Tuning a nanobody against a PepSY domain protein

The starting design is a 123-residue nanobody, modelled against a PepSY domain-containing protein from Alphaproteobacteria.

Target: MVLVLLSLPPARAQQAEVKEAAQSFNCKPTKLEVMKQVTGRMPETLYKVSCATPKDAFVLVQCRNRTCTVIR

Starting binder: QLQLVETGGGLVKPGGSLRLSCVVSGFTISNHLMAWVRQAPGKELEWVSSIVARFDFTYYEDSVKGRFTISTDNAKNTLYLQMSSLKPEDTAVYYCARPVYHSPGTVGLGAHWGQGTQVTVSS

Co-folded model of the target and the binder:
């Protein structure tokens, strides 16, 4: 029965995209934290992604229109 | 084409204050991760503070929290570091940067940073 798997919430899919964005900048993600949610005409979420490598590093990832990119 | 120019450094006594400025051309700072980093004599480069102005996000290293304030004037495309309660340990060359990401040392720093401004805190 796969019914439950097909109904996974959108936040879980977004977290996977956040991790992929961080990994493209050589960050092995260990923790994702929502830092800010900007409401209004074009909602956005800012994530802080802590990295195992590089040690003591983090990246900031913005998600809008279901697209997540590292802020640089 | 891209240019970051720091000013405002100088000699100040312990307990004093300085405001560093970084005038940026070639890109709009409010949309990017901007940072102040510093290098003390004989030490590795240290992150001081970062900002993403569009998100009103700021980050401070523990040793400067409560004493330093990062900010921007987006109309002037200028990044600031207001430093207060200065200590001899704050003596360093301070650089304005647009890093690739936040990482200790030089790993996340990238190629976009200025020539630096010297801050000396001494009796």
């Amino acid at each position: 029965m796969v019914l439950v798997l097909l109904s996974l919430p959108p936040a879980r899919a977004q977290q996977a995209e956040v991790k992929e964005a961080a990994q493209s900048f050589n960050c092995k993600p260990t923790k994702l934290e929502v830092m800010k949610q900007v409401t209004g005409r074009m909602p956005e979420t800012l994530y802080k992604v802590s990295c195992a490598t590089p040690k003591d590093a983090f990246v900031l990832v913005q998600c809008r229109n279901r697209t997540c990119t590292v802020i640089r | 084409q891209l240019q970051l120019v720091e000013t405002g450094g100088g000699l100040v006594k312990p307990g004093g204050s300085l405001r560093l400025s970084c005038v940026v051309s070639g890109f709009t700072i409010s949309n990017h991760l901007m940072a102040w980093v510093r290098q003390a004599p004989g030490k590795e480069l240290e992150w001081v503070s970062s900002i993403v102005a569009r998100f009103d996000f700021t980050y401070y290293e523990d040793s400067v929290k409560g004493r330093f304030t990062i900010s921007t004037d987006n109309a002037k495309n200028t990044l600031y570091l207001q430093m207060s309660s200065l200590k001899p340990e704050d003596t360093a060359v301070y650089y304005c940067a647009r890093p690739v990401y936040h990482s200790p040392g030089t790993v996340g720093l990238g190629a976009h940073w200025g020539q630096g401004t010297q801050v000396t805190v001494s009796s």

Residues are numbered sequentially along each chain, without an antibody numbering scheme. The binder's CDR2 loop lies across the target's strands, resting Phe55 and Phe57 on a largely hydrophobic patch while Arg54 pairs with target Glu44. CDR1 meets the target's last residue, Arg72. CDR3 runs along target Pro54 to Val59 and reaches Phe25 on a helix.

All structures and binding effects here are computed, and would need confirming by experiment.

1. Q: Is this binder improved by Tyr101→Thr + His102→Arg? A: It appears not; predicted binding is far worse. In the starting CDR3, Tyr101 leans on target Pro54 and Val59, while His102 lies against target Phe58 and shares a backbone hydrogen bond with it. The variant cannot be placed reliably on the target. Losing the rings may matter, but the two mutations cannot be judged separately.

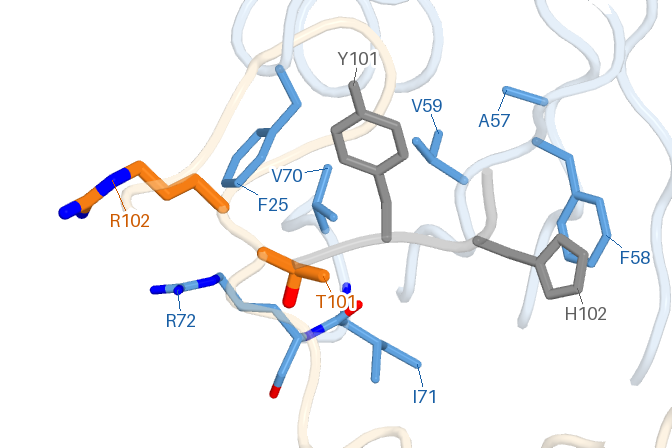
Tyr101→Thr + His102→Arg overlaid on the earlier pose near target Phe58 and Val59, with old side chains gray, new ones orange and target residues blue. Here and below, any dashes link polar atoms that lie close in one sampled model; the discussion ignores those that don't recur across predictions.

2. Q: Would Leu33→Asp + Phe55→Tyr strengthen the binder's grip? A: No, the modelled grip is far weaker, with no dependable binding position. Binder Leu33 had touched target Arg72, and binder Phe55 had sat among target Val38, Glu44, Leu46, Gln62 and Ile71. Aspartate looks like a natural partner for arginine, but partly burying a charge can be costly. This step alone cannot assign the blame.

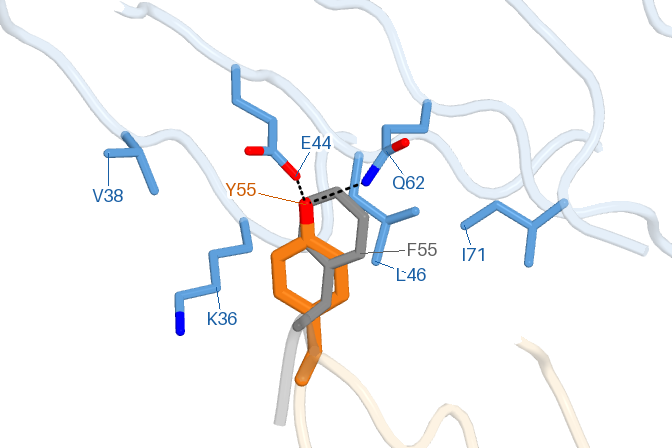
Phe55→Tyr among target Lys36, Val38, Glu44, Leu46, Gln62 and Ile71.

3. Q: Does Val100→Gln + Tyr101→Ala help, hurt or do neither? A: It is predicted to hurt badly. Binder Val100, which rested on target Phe25, turns polar, and position 101 loses the ring that covered target Pro54 and Val59. No convincing complex emerges, which suggests that this stretch of CDR3 needs hydrophobic bulk.

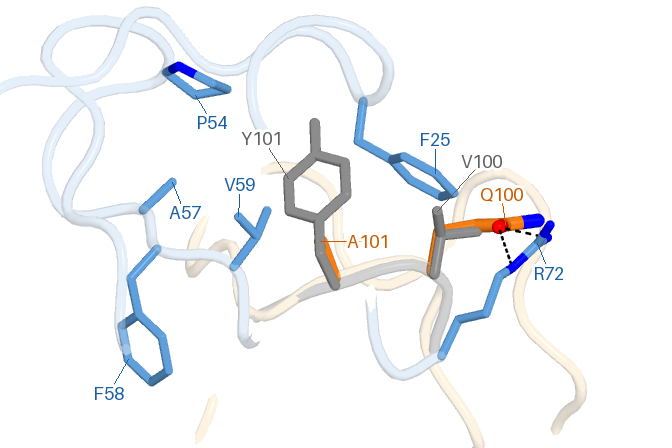
Val100→Gln + Tyr101→Ala near target Phe25, Pro54 and Val59.

4. Q: Should I worry that Phe55→Tyr alone might wreck binding? A: No, it is predicted to enhance it, and this becomes the best design so far. The ring keeps its neighbours and gains a hydrogen bond to target Glu44. A backbone hydrogen bond to target Lys36 gives way to packing, and binder Arg54 loses its bond to target Gln62. Tyrosine's hydroxyl plausibly suits a site that mixes greasy and polar groups. The result also points to Leu33→Asp as the trouble in step 2.

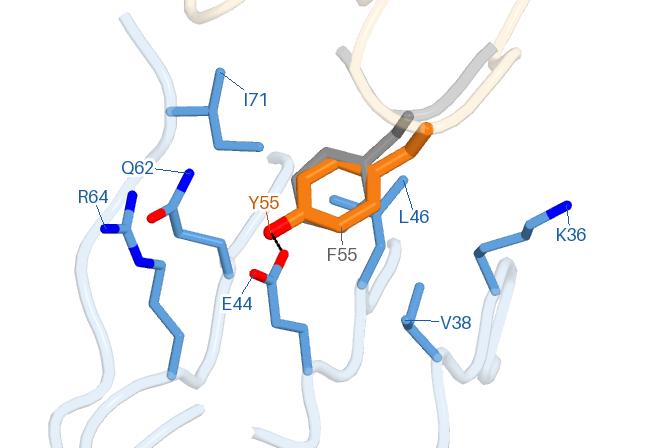
Phe55→Tyr with target Lys36, Glu44, Leu46 and Gln62.

5. Q: Is the binder improved by Leu33→Val + Tyr59→Trp? A: It appears not; computed binding falls far below the best design so far. Trp59 lies on target Phe58, as tyrosine did. Val33 meets target Ile71, which leucine only grazed, but binder Val52 and Tyr55 lose that residue. Disturbed CDR2 packing may outweigh the new contacts that binder Tyr101 makes with target Phe25, Pro54 and Ala57.

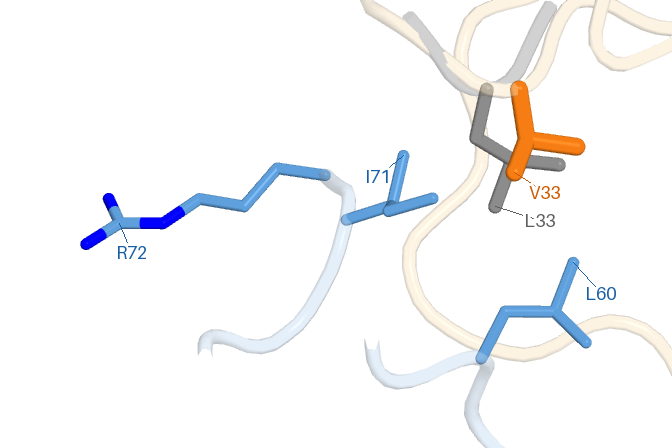
Leu33→Val beside target Leu60, Ile71 and Arg72.

6. Q: Would Tyr55→Phe + Phe57→Asn tighten the grip? A: No, predicted binding is far weaker, and the binder's placement becomes uncertain. Position 55 gives up its hydroxyl, but merely returns to a residue that docked in the starting design. That implicates Asn57, a small polar replacement for the ring that covered target Met35, Leu46, Phe58 and Leu60.

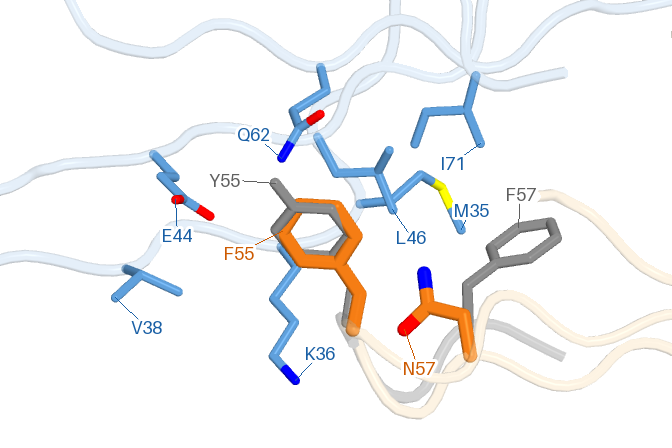
Tyr55→Phe + Phe57→Asn near target Met35, Glu44 and Leu46.

7. Q: How does Tyr55→Val + His102→Val rate: helpful, harmful or neutral? A: Harmful, by prediction. Val102 preserves both the packing and the backbone hydrogen bond with target Phe58. Val55, however, scarcely reaches the site tyrosine filled and loses the bond to target Glu44, making it the likelier cause. New polar contacts, including a salt bridge from binder Asp56 to target Lys36, apparently fail to compensate.

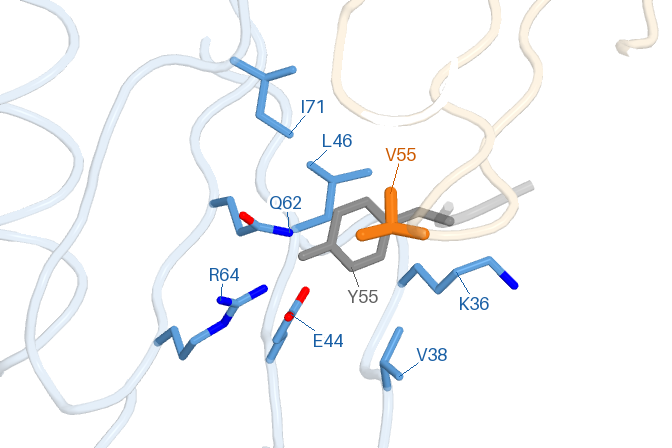
Tyr55→Val among target Lys36, Glu44, Leu46 and Gln62.

8. Q: Is there reason to fear Arg54→Leu? A: Yes, binding is predicted to worsen greatly. Arginine formed a salt bridge with target Glu44, whereas leucine only brushes target Gln62 and Arg64. Binder Tyr55 also slips off target Val38. The bridge seems to be worth more than relief from the like charge of target Arg64.

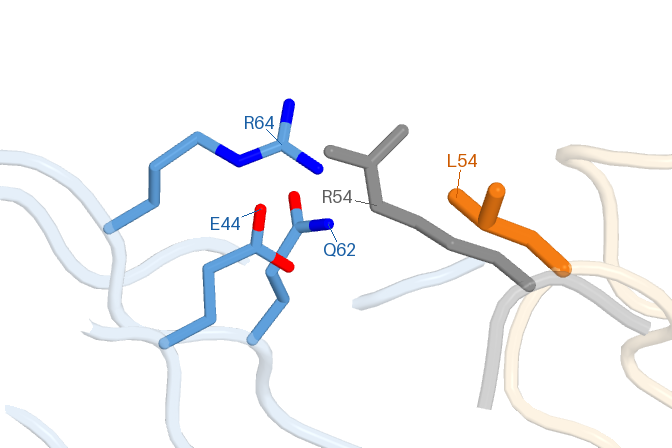
Arg54→Leu beside target Glu44, Gln62 and Arg64.

9. Q: Does Leu33→Tyr + Asp56→Trp make a better binder? A: It appears not; modelled binding drops sharply. Position 33 goes from glancing contacts to a backbone hydrogen bond with target Arg72. Asp56 had skimmed target Lys36, and tryptophan there finds no stable partner. Elsewhere, CDR3 gains contact with target Pro54 and loses some with Ala57. These small shifts do not explain so large a drop.

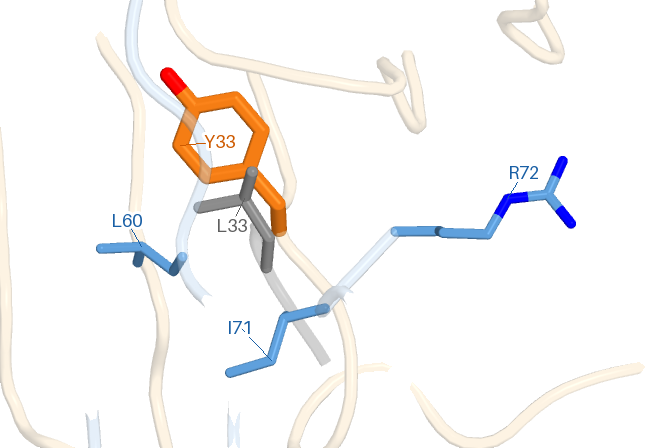
Leu33→Tyr near target Leu60, Ile71 and Arg72.

10. Q: Would Tyr59→Ile + Pro104→Asn strengthen the hold on the target? A: No, the predicted hold weakens. Ile59 still touches target Phe58, though binder Phe57 no longer does. Proline had nestled against target Asp56 and Ala57, while asparagine only skims Asp56. Lost packing or a floppier CDR3 could be responsible.

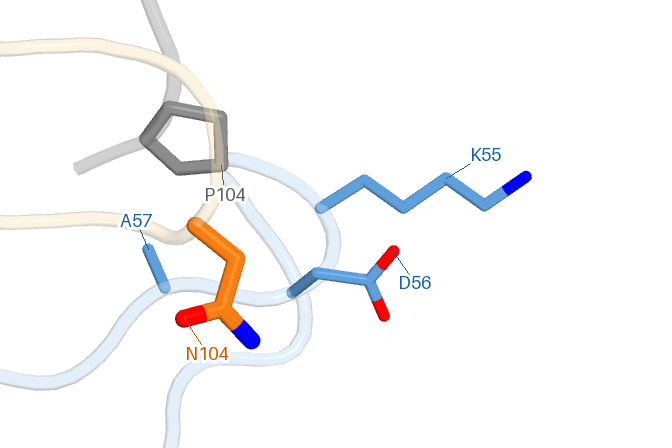
Pro104→Asn beside target Lys55, Asp56 and Ala57.

11. Q: Is His32→Tyr + Phe57→Ser a help, a hindrance or neutral? A: A major hindrance in the prediction, which yields no trustworthy complex. Binder His32 had rested on target Arg72 and hydrogen-bonded to its backbone. Serine at 57, like asparagine earlier, seems too small and polar for target Met35, Leu46 and Leu60, though either mutation could contribute.

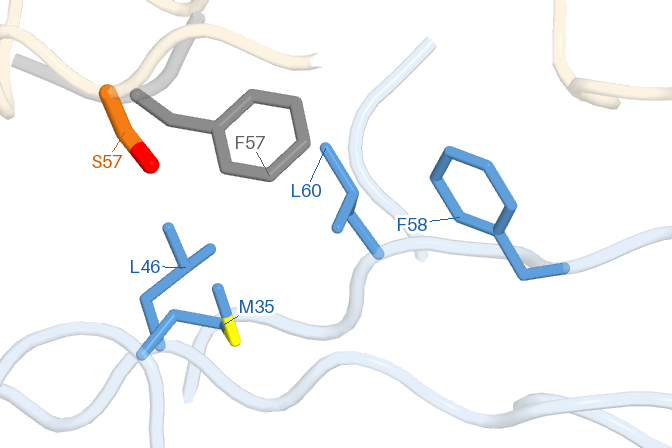
Phe57→Ser with target Met35, Leu46, Phe58 and Leu60.

12. Q: Should I be concerned about Arg54→Trp? A: Yes, binding is expected to worsen. Tryptophan settles against target Ile71 but cannot replace the salt bridge to target Glu44. Binder Phe57 also leaves target Phe58, and binder Arg98 leaves target Arg72. The setback is milder than with leucine, yet both results argue for a positive charge here.

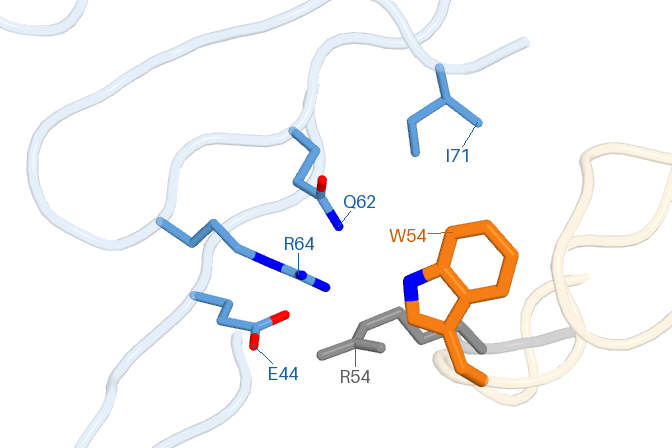
Arg54→Trp near target Glu44, Gln62, Arg64 and Ile71.

13. Q: Is the design improved by Arg98→Trp + His102→Phe? A: It appears not; predicted binding is much poorer. Trp98 keeps arginine's contact with target Arg72 and adds a hydrogen bond to its backbone, which binder Leu33 now bonds to as well. Phe102 engages target Phe58 as histidine did. The contacts look favorable and leave the loss unexplained.

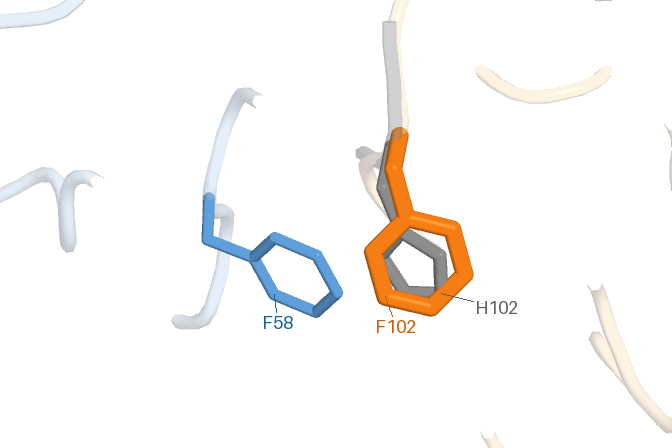
His102→Phe beside target Phe58.

14. Q: Would Tyr55→Arg + His102→Trp give a firmer grip? A: No, the computed grip is far weaker, with no reliable docking arrangement. Arginine could in principle pair with target Glu44, but may be a poor substitute for a ring against target Val38, Leu46 and Ile71. Tryptophan also adds bulk where histidine met target Phe58, so the cause remains open.

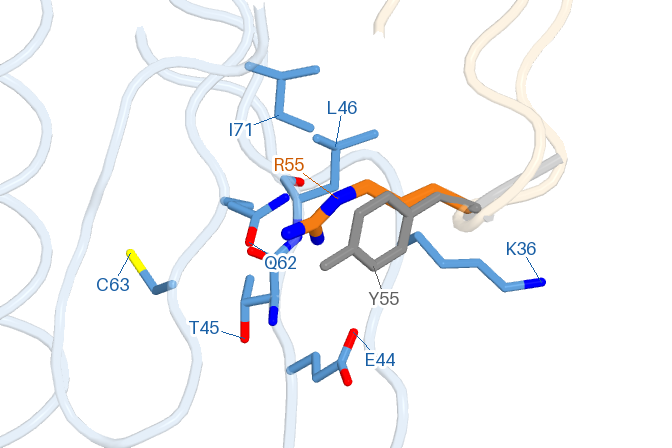
Tyr55→Arg overlaid on the earlier pose, near target Glu44, Leu46 and Ile71.

15. Q: Does Pro99→Gly + Pro104→Arg help, hurt or change nothing? A: It is predicted to help, and both mutations join Tyr55 in the best design so far. Position 99 still only grazes target Arg72, while position 104 moves from target Asp56 and Ala57 to Pro54. Binder Tyr101 now lies against target Leu60 and hydrogen-bonds to its backbone, and Leu33 takes over from binder Arg98 against target Arg72. Binder Val100 and Phe57 lose target Phe25 and Phe58, respectively. Removing the prolines may let CDR3 settle differently, though neither mutation can be credited alone.

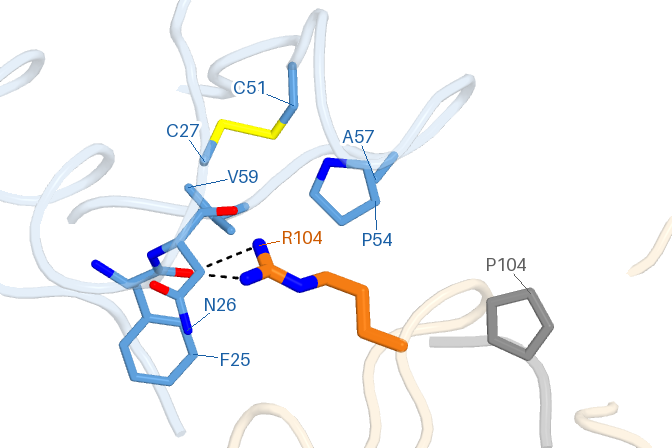
Pro104→Arg, with the old binder overlaid on the new pose, near target Phe25, Pro54 and Ala57.

16. Q: Should I worry that Tyr59→Val + Ala111→Gly might spoil binding? A: No, predicted binding improves, and both are carried forward. Val59 retains little of tyrosine's contact with target Phe58, and position 111 has no lasting target contact before or after. Elsewhere, binder Phe57 regains target Phe58, and binder Ser103 bonds to the backbone of target Lys55, whose charge now lies near binder Arg104. Some packing on target Leu60 and Arg72 is lost. The benefit may be indirect, as the contacts offer no clear explanation.

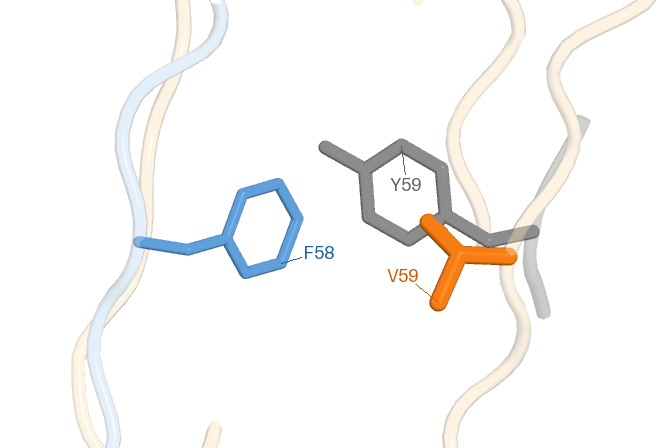
Tyr59→Val next to target Phe58.

17. Q: Is the binder improved by His102→Met + Ser103→Asp? A: It appears not; modelled binding is far worse than in the best design so far. Met102 rests on target Phe58, which histidine by now hardly reaches. Asp103 touches target Ala57 but forfeits serine's hydrogen bond to the backbone of target Lys55, and binder Arg104 also leaves that lysine. A negative charge near target Asp56 may be unwelcome.

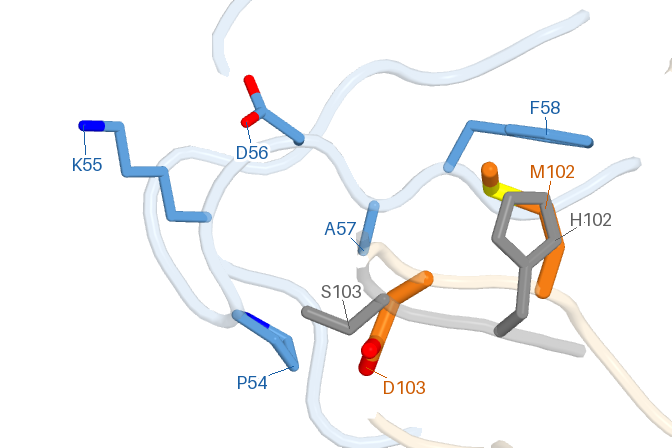
His102→Met + Ser103→Asp along target Pro54 to Phe58.

The best design overall comes from step 16 and carries Phe55→Tyr + Tyr59→Val + Pro99→Gly + Pro104→Arg + Ala111→Gly. It is predicted to bind far better than the start, with a confidently modelled interface.

Final binder: QLQLVETGGGLVKPGGSLRLSCVVSGFTISNHLMAWVRQAPGKELEWVSSIVARYDFTVYEDSVKGRFTISTDNAKNTLYLQMSSLKPEDTAVYYCARGVYHSRGTVGLGGHWGQGTQVTVSS

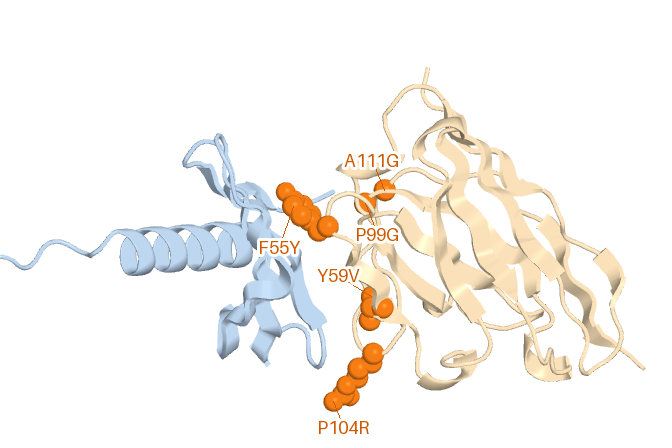
The final complex, with the target pale blue, the binder pale orange and side chains that differ from the start as orange spheres.

So what does this target want? In CDR2, the predictions favor tyrosine at 55, which in the final model packs against target Val38, Leu46 and Ile71 while hydrogen-bonding to Glu44 and Gln62. They also favor arginine at 54 to pair with target Glu44, and a hydrophobic ring at 57 to cover target Met35, Leu46, Phe58 and Leu60.

In CDR3, the favored design keeps Tyr101, which sits among target Phe25, Phe58, Val59 and Val70 and bonds to the backbone of Leu60 and Ile71. It combines glycine at 99 with a small polar Ser103 and with Arg104, which ends up in a salt bridge to target Asp56. In CDR1, His32 and Leu33 hold the backbone of target Arg72.

The predictions argue against hydrophobic replacements at binder position 54, aspartate at 33 and small polar residues at 57. Shrinking Tyr55 or Tyr101 and replacing His102 also look risky, though those mutations were only tried in pairs. Extra contacts are no guarantee either, since several variants gained them and still fell in predicted binding.